# A nanobody against the strands and charged loop of a Glycomyces YlxR protein

This site on a YlxR family protein from Glycomyces asks a binder to handle several kinds of chemistry at once. Nonpolar side chains on its strands and an adjacent helix lie beside a loop carrying aspartate, histidine and arginine. Covering the nonpolar surface risks burying those polar groups without partners.

Target sequence: MGSQRDAAVVRTCVGCRRRASASELLRVVVQRIEGSQNLLVPDPHRRLSGRGAHVHHDSNCLDQAVRKRAFTRALRIEGTVDVAAVRTLVESESAERPTPAHEKQVWTE

Starting nanobody: QVQLQESGGGLVQAGGSLRLSCAASGNLSDFYFLGWYRQAPGKEREFVAAIVYRDITVYADSVKGRFTISRDNAKNTVYLQMNSLKPEDTAVYYCASLDKGYWGQGTQVTVSS

Residues are numbered sequentially along each chain, not by an antibody scheme. All structures and outcomes here are a model's predictions, and none was measured. Each design was made from the current lead and compared with it.

## The strand edge and its surroundings

L34I/L98R gave a far better predicted binder. In CDR3, Leu98 had rested against target Gln31, whereas Arg98 hydrogen-bonded to that residue and to the backbone of target Val30. Binder position 34 had no steady contact before or after. The nanobody also resettled, its Tyr32 giving up a hydrogen bond to target Arg47 and bonding to Asp43 and the His45 backbone. A long hydrogen-bond donor plausibly suited the strand better than leucine, though the substitutions were not separated. Both were carried into the new lead.

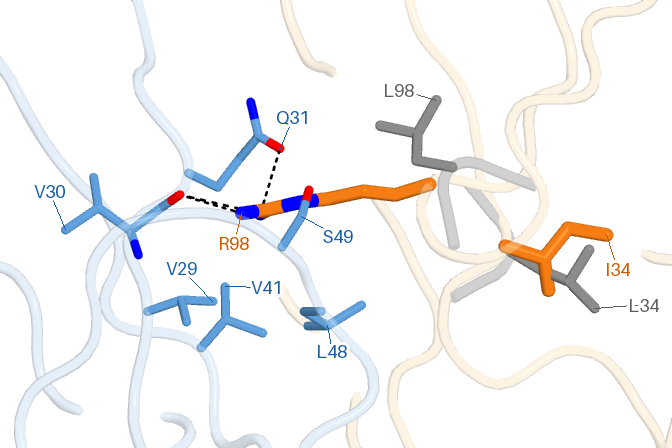
L34I/L98R near target Val30 and Gln31, with the old binder laid onto the new pose; in the close-ups, old side chains are gray, new ones orange and target residues blue. Each close-up shows one of several predicted models, with close polar atoms joined by dashes; the text follows the consensus of the predictions, so the two can differ.

With F33D/Y53K, predicted affinity was much lower. Binder Phe33 in CDR1 had covered target Val41 and Leu48, and Tyr53 in CDR2 had lain against target Pro44, His45 and Leu89. With both rings replaced by charged groups, the model could not place the nanobody reliably, and the loss could not be assigned to either change.

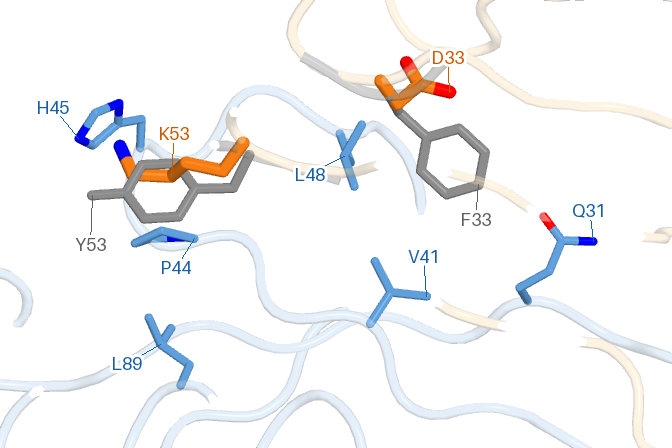
F33D/Y53K laid onto the earlier pose, near target Val41, Pro44, His45, Leu48 and Leu89.

V52T/R98S came out far behind in the prediction. It put a hydroxyl where CDR2's Val52 had met target Val41 and removed the arginine that had bonded to target Val30 and Gln31. No dependable binding mode emerged, and either substitution might have been responsible.

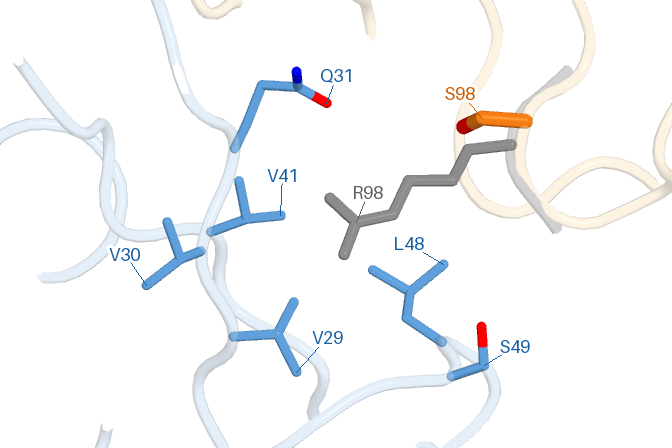
R98S from V52T/R98S, laid onto the earlier pose near target Val30 and Gln31.

D30W lowered predicted affinity. This CDR1 position bonded to target Arg47 through its backbone, and tryptophan kept that bond without adding a contact of its own. Despite some new packing elsewhere, nearby binder Tyr32 lost its hydrogen bonds to target Asp43 and His45, so the cost may have been indirect.

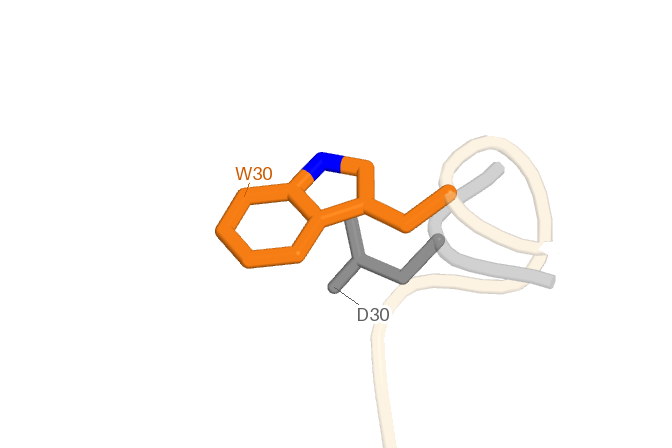
D30W, with no target residue close enough to be drawn.

R98S alone was a much poorer predicted binder. Serine only grazed target Gln31, apparently too short to reproduce the arginine's hydrogen bonds along the strand. The nanobody shifted, and its Tyr32 lost hold of target Asp43. This substitution was therefore enough to cause a large loss without V52T.

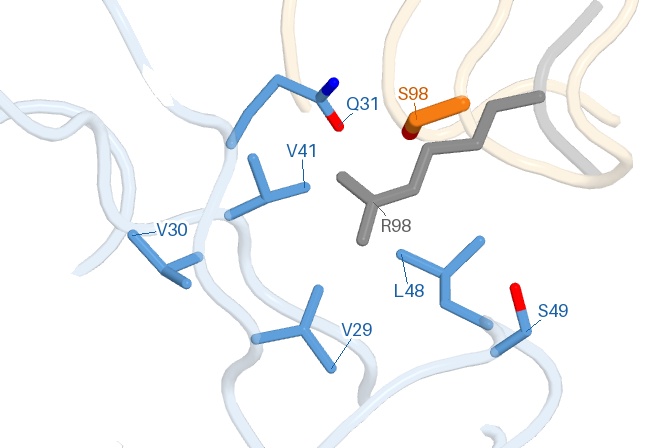
R98S beside target Val29, Val30 and Gln31.

Predicted affinity decreased with Y53S. Serine hydrogen-bonded to target His45 but gave up the ring's contact with Pro44 and Leu89, and binder Tyr32 lost its hydrogen bonds to the target loop. A small polar group seemed a poor exchange for a ring spanning loop and helix.

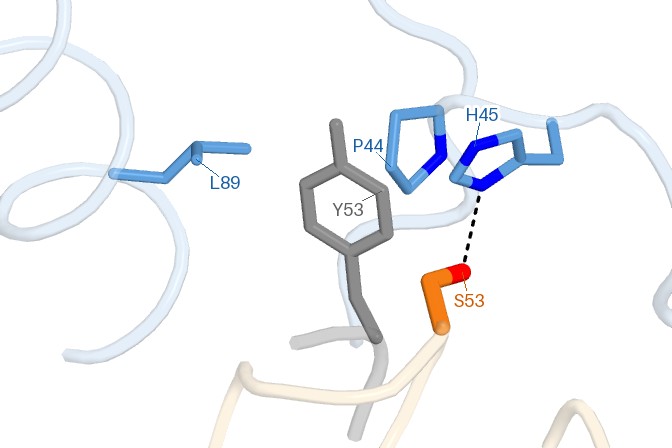
Y53S among target Pro44, His45 and Leu89.

## The patch around target Val41 and Leu48

F33V made predicted affinity fall sharply. Valine still touched target Val41 but no longer reached Leu48. As the nanobody moved, its Tyr32 lost the bond to target Asp43, and framework Phe47 left target Gln31 and Leu39. Keeping position 33 hydrophobic was evidently not enough.

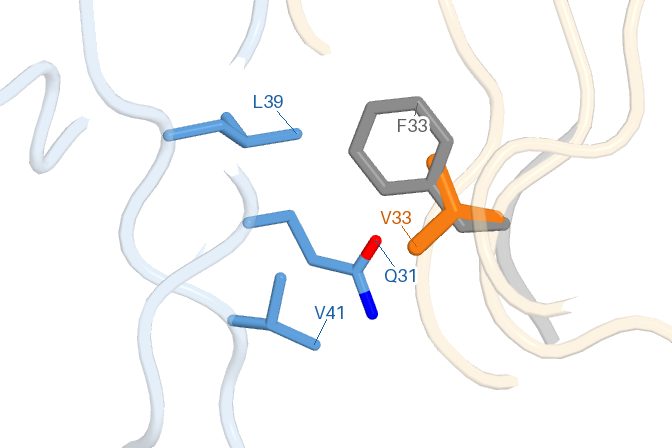
F33V near target Gln31, Leu39 and Val41, with the old binder laid onto the new pose.

V52W was a far poorer predicted binder. Binder Val52 had sat against target Val41, and with tryptophan there the model found no convincing arrangement. The indole was probably too large for the space.

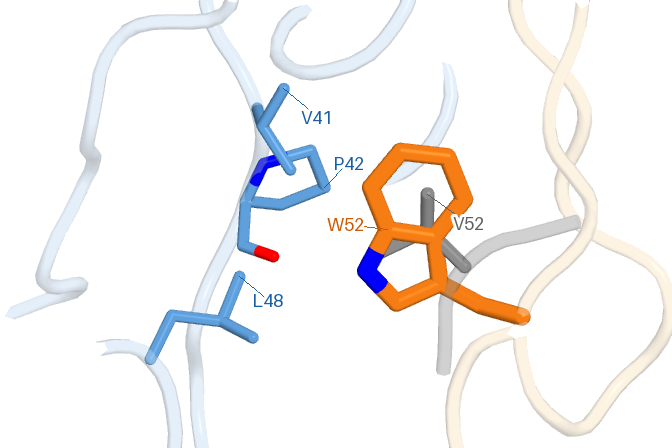
V52W laid onto the earlier pose, near target Val41, Pro42 and Leu48.

F33D on its own came out ahead in the prediction and was carried forward. Aspartate kept the contact with target Leu48, let go of Val41 and formed no salt bridge, so its own contacts did not explain the gain. Elsewhere, binder Arg54 paired with target Glu96, Val52 reached target Pro42, and Asp99 moved against target Arg47. Some hydrogen bonds disappeared, including those from binder Tyr37 and Arg98 to target Gln31. The smaller residue may have let the surrounding loops seat better. The result also pointed to Y53K, alone or in combination, as the trouble in F33D/Y53K.

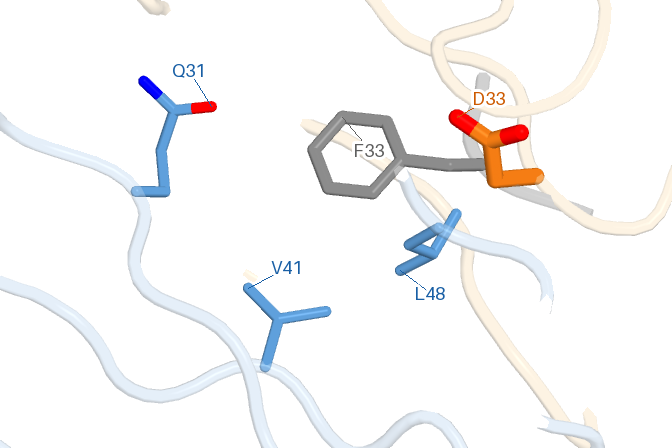
F33D near target Gln31, Val41 and Leu48.

For D33T, predicted affinity was far lower. Threonine lost target Leu48 and only brushed Val41, while the nanobody shifted and its Tyr32 came away from target His45. Threonine and valine both branch at the beta carbon, and both missed Leu48, which phenylalanine and aspartate reached. Shape may thus have mattered more than polarity here.

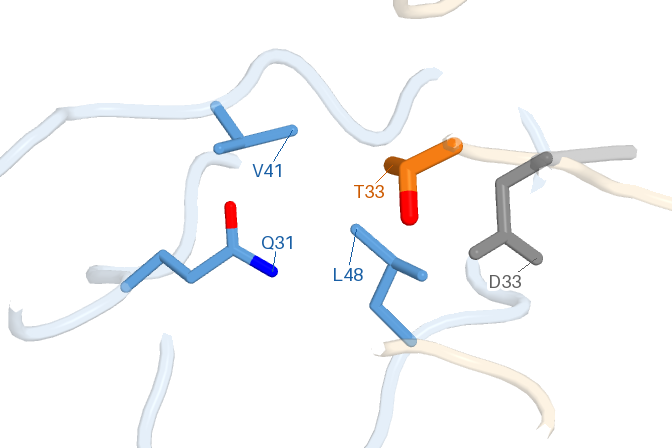
D33T near target Gln31, Val41 and Leu48.

## The target loop from Asp43 to Leu48

Y32F came out well behind in the prediction, by a large margin. In CDR1, Tyr32 had nestled among target Asp43, His45, Arg47 and Leu48, hydrogen-bonding to Asp43 and the His45 backbone. Removing just its hydroxyl left the model without a reliable complex, which suggested that those bonds anchored the ring.

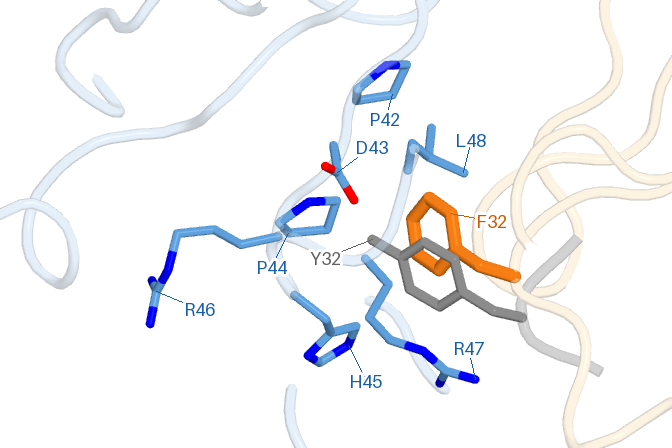
Y32F against the target loop, including Asp43, His45, Arg47 and Leu48.

Y32K/R54Y decreased predicted affinity greatly. It removed both the tyrosine in the target loop and CDR2's salt bridge to target Glu96. Lysine might in principle have paired with target Asp43, but no trustworthy placement emerged, and the two effects could not be separated.

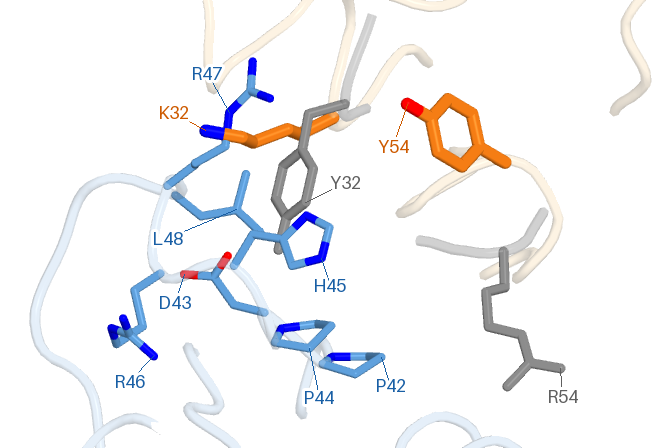
Y32K/R54Y laid onto the earlier pose, near target Asp43, His45 and Arg47.

With Y32I/D99E, the nanobody was a much poorer predicted binder. Isoleucine lay against target Pro42 and Pro44, without the tyrosine's hydrogen bonds. In CDR3, Glu99 kept the aspartate's salt bridge to target Arg47 and added contacts with His45 and Leu48, but brought its negative charge close to Asp43. Both the missing bonds and that repulsion could have contributed.

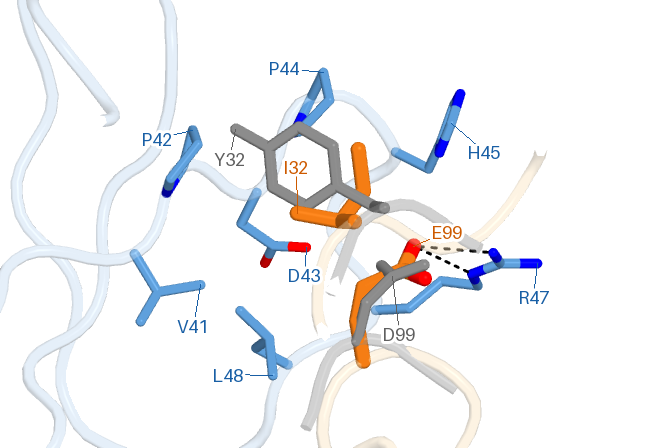
Y32I/D99E near target Pro42, Asp43, Pro44, His45 and Arg47, with the old binder laid onto the new pose.

Predicted affinity was also much lower for V58Y/D99E. Binder Val58 in CDR2 had only skimmed target Leu39 and Ala85, and Asp99 had paired with target Arg47. The variant could not be placed with confidence. Tyrosine may have crowded the gap, but the longer acid was an equally possible cause.

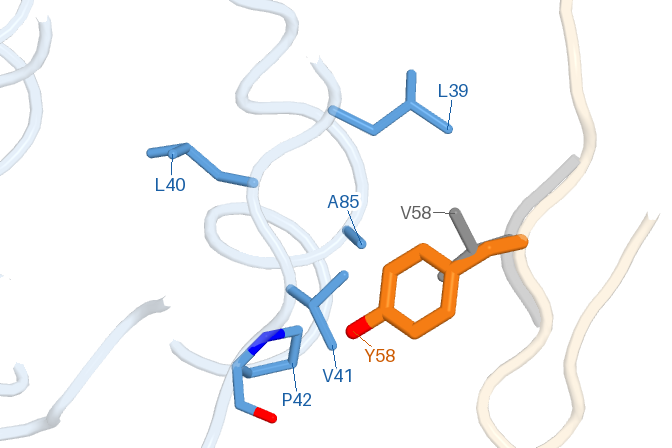
V58Y from V58Y/D99E, laid onto the earlier pose near target Leu39, Val41 and Ala85.

Y32L brought a large decrease in predicted affinity, leaving no well-defined complex. Leucine offered nonpolar bulk but, like phenylalanine, had no side-chain donor for target Asp43 or the His45 backbone.

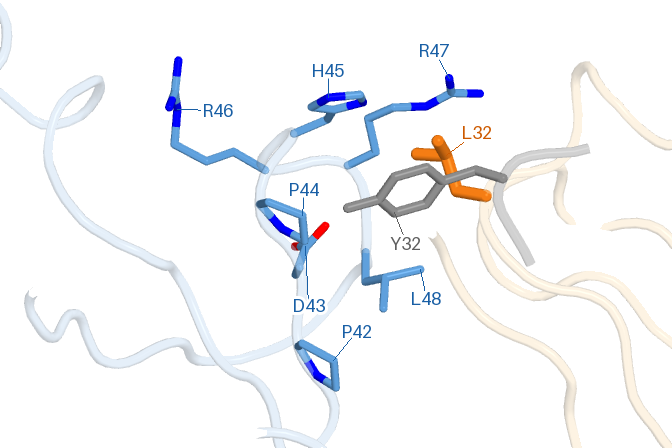
Y32L laid onto the earlier pose, near target Asp43, His45, Arg47 and Leu48.

## The strand face and the adjoining loop

V58I increased predicted affinity and joined the lead. Where valine had been at the limit of reach, isoleucine made firm contact with target Leu39. Binder Tyr37 also regained its hydrogen bond to target Gln31. The extra carbon appeared to fill a small nonpolar gap while preserving the branched shape.

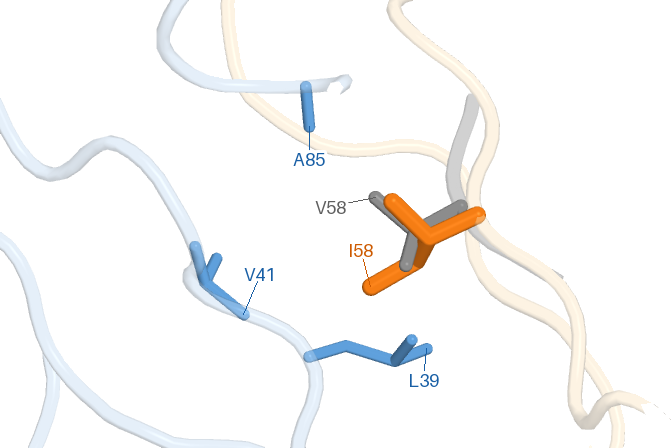
V58I beside target Leu39, Val41 and Ala85.

Y32R came out far behind in the prediction, with no credible binding mode. Arginine could donate hydrogen bonds, but it replaced the tyrosine's rigid ring with a flexible, positive side chain near target Arg47. The loop seemed to need the ring and hydroxyl together.

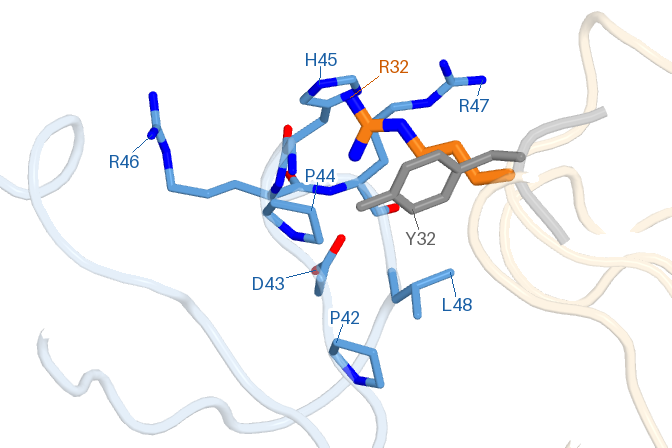
Y32R laid onto the earlier pose, near target Asp43, His45 and Arg47.

Y59W/D99K yielded a far poorer predicted binder. The nanobody docked differently: its Lys99 lay against target Asp82, Ala84 and Trp107, away from the aspartate's former partner Arg47. Position 59 in CDR2 traded a glancing contact with target Leu39 for one with Leu89. Charge reversal beside Arg47 was a plausible cause, although it was not isolated.

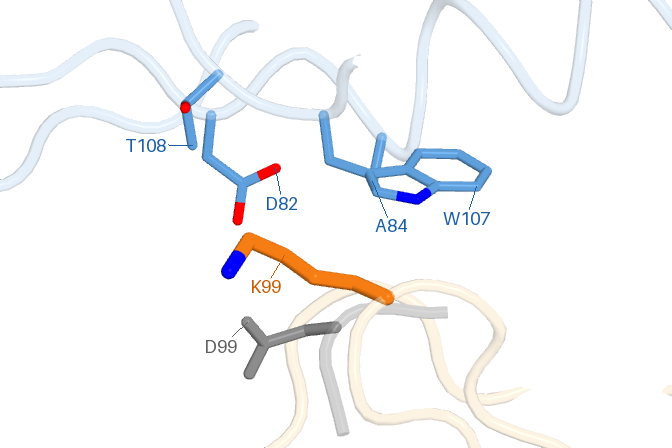
D99K from Y59W/D99K near target Asp82, Ala84 and Trp107, with the old binder laid onto the new pose.

With R98Y, predicted affinity dropped steeply. In the current lead, Arg98 lay along target Val29 and Leu48 and bonded to the backbones of Val30 and Ser49. Tyrosine instead met target Gln31 and the Arg32 backbone, and the displaced nanobody lost the bond from its Tyr32 to target His45. Like serine, tyrosine apparently could not tie the strand to the loop.

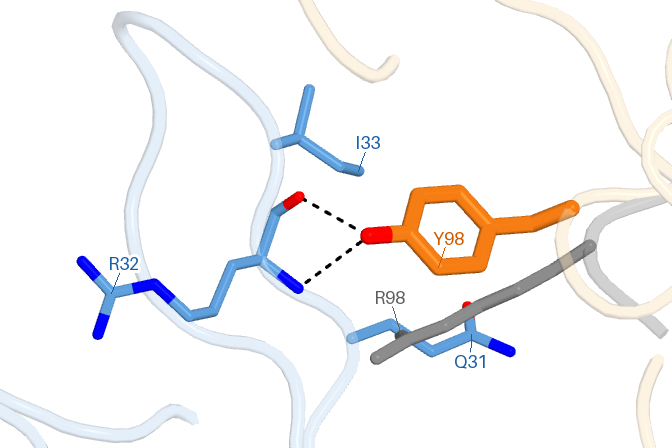
R98Y near target Gln31, Arg32 and Ile33, with the old binder laid onto the new pose.

## What the target wants

The best design overall carried F33D/L34I/V58I/L98R. It was a far better predicted binder than the starting nanobody, and its interface was modelled with confidence.

Final sequence: QVQLQESGGGLVQAGGSLRLSCAASGNLSDFYDIGWYRQAPGKEREFVAAIVYRDITIYADSVKGRFTISRDNAKNTVYLQMNSLKPEDTAVYYCASRDKGYWGQGTQVTVSS

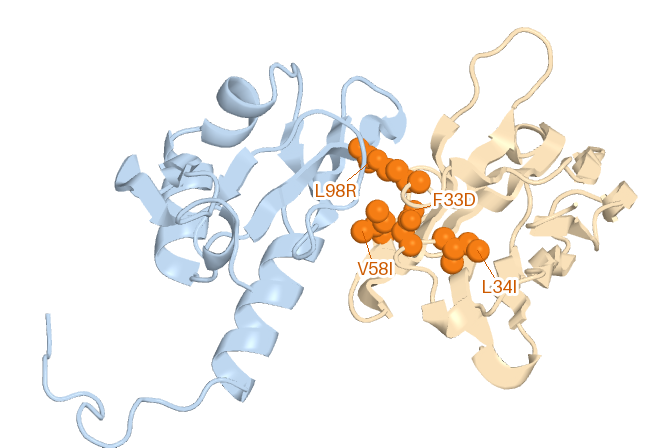
The final complex, with the target pale blue, the binder pale orange and side chains that differ from the start as orange spheres.

The predictions favored two polar anchors on the binder. Tyr32 set its ring into the target loop and bonded to Asp43 and the His45 backbone, while Arg98 reached the target backbone at Val30 and Ser49. Every replacement of either anchor came with a large predicted loss, even Y32F.

Alongside these, the predictions favored closely fitted nonpolar contacts: binder Val52 against target Val41 and Pro42, Tyr53 across target Pro44, His45 and Leu89, and Ile58 against target Leu39. Aspartate did best of the residues tried at binder position 33. The salt bridges from binder Asp99 to target Arg47 and from binder Arg54 to target Glu96 looked worth keeping, though neither was tested alone. Binder Phe47 on the strands and Ile56 on the helix also contributed contacts but were never varied.

The predictions argued against valine or threonine at binder position 33, tryptophan at 30 or 52, and serine at 53. Lysine at 53 or 99, glutamate at 99 and tyrosine at 58 remained suspect only from paired substitutions.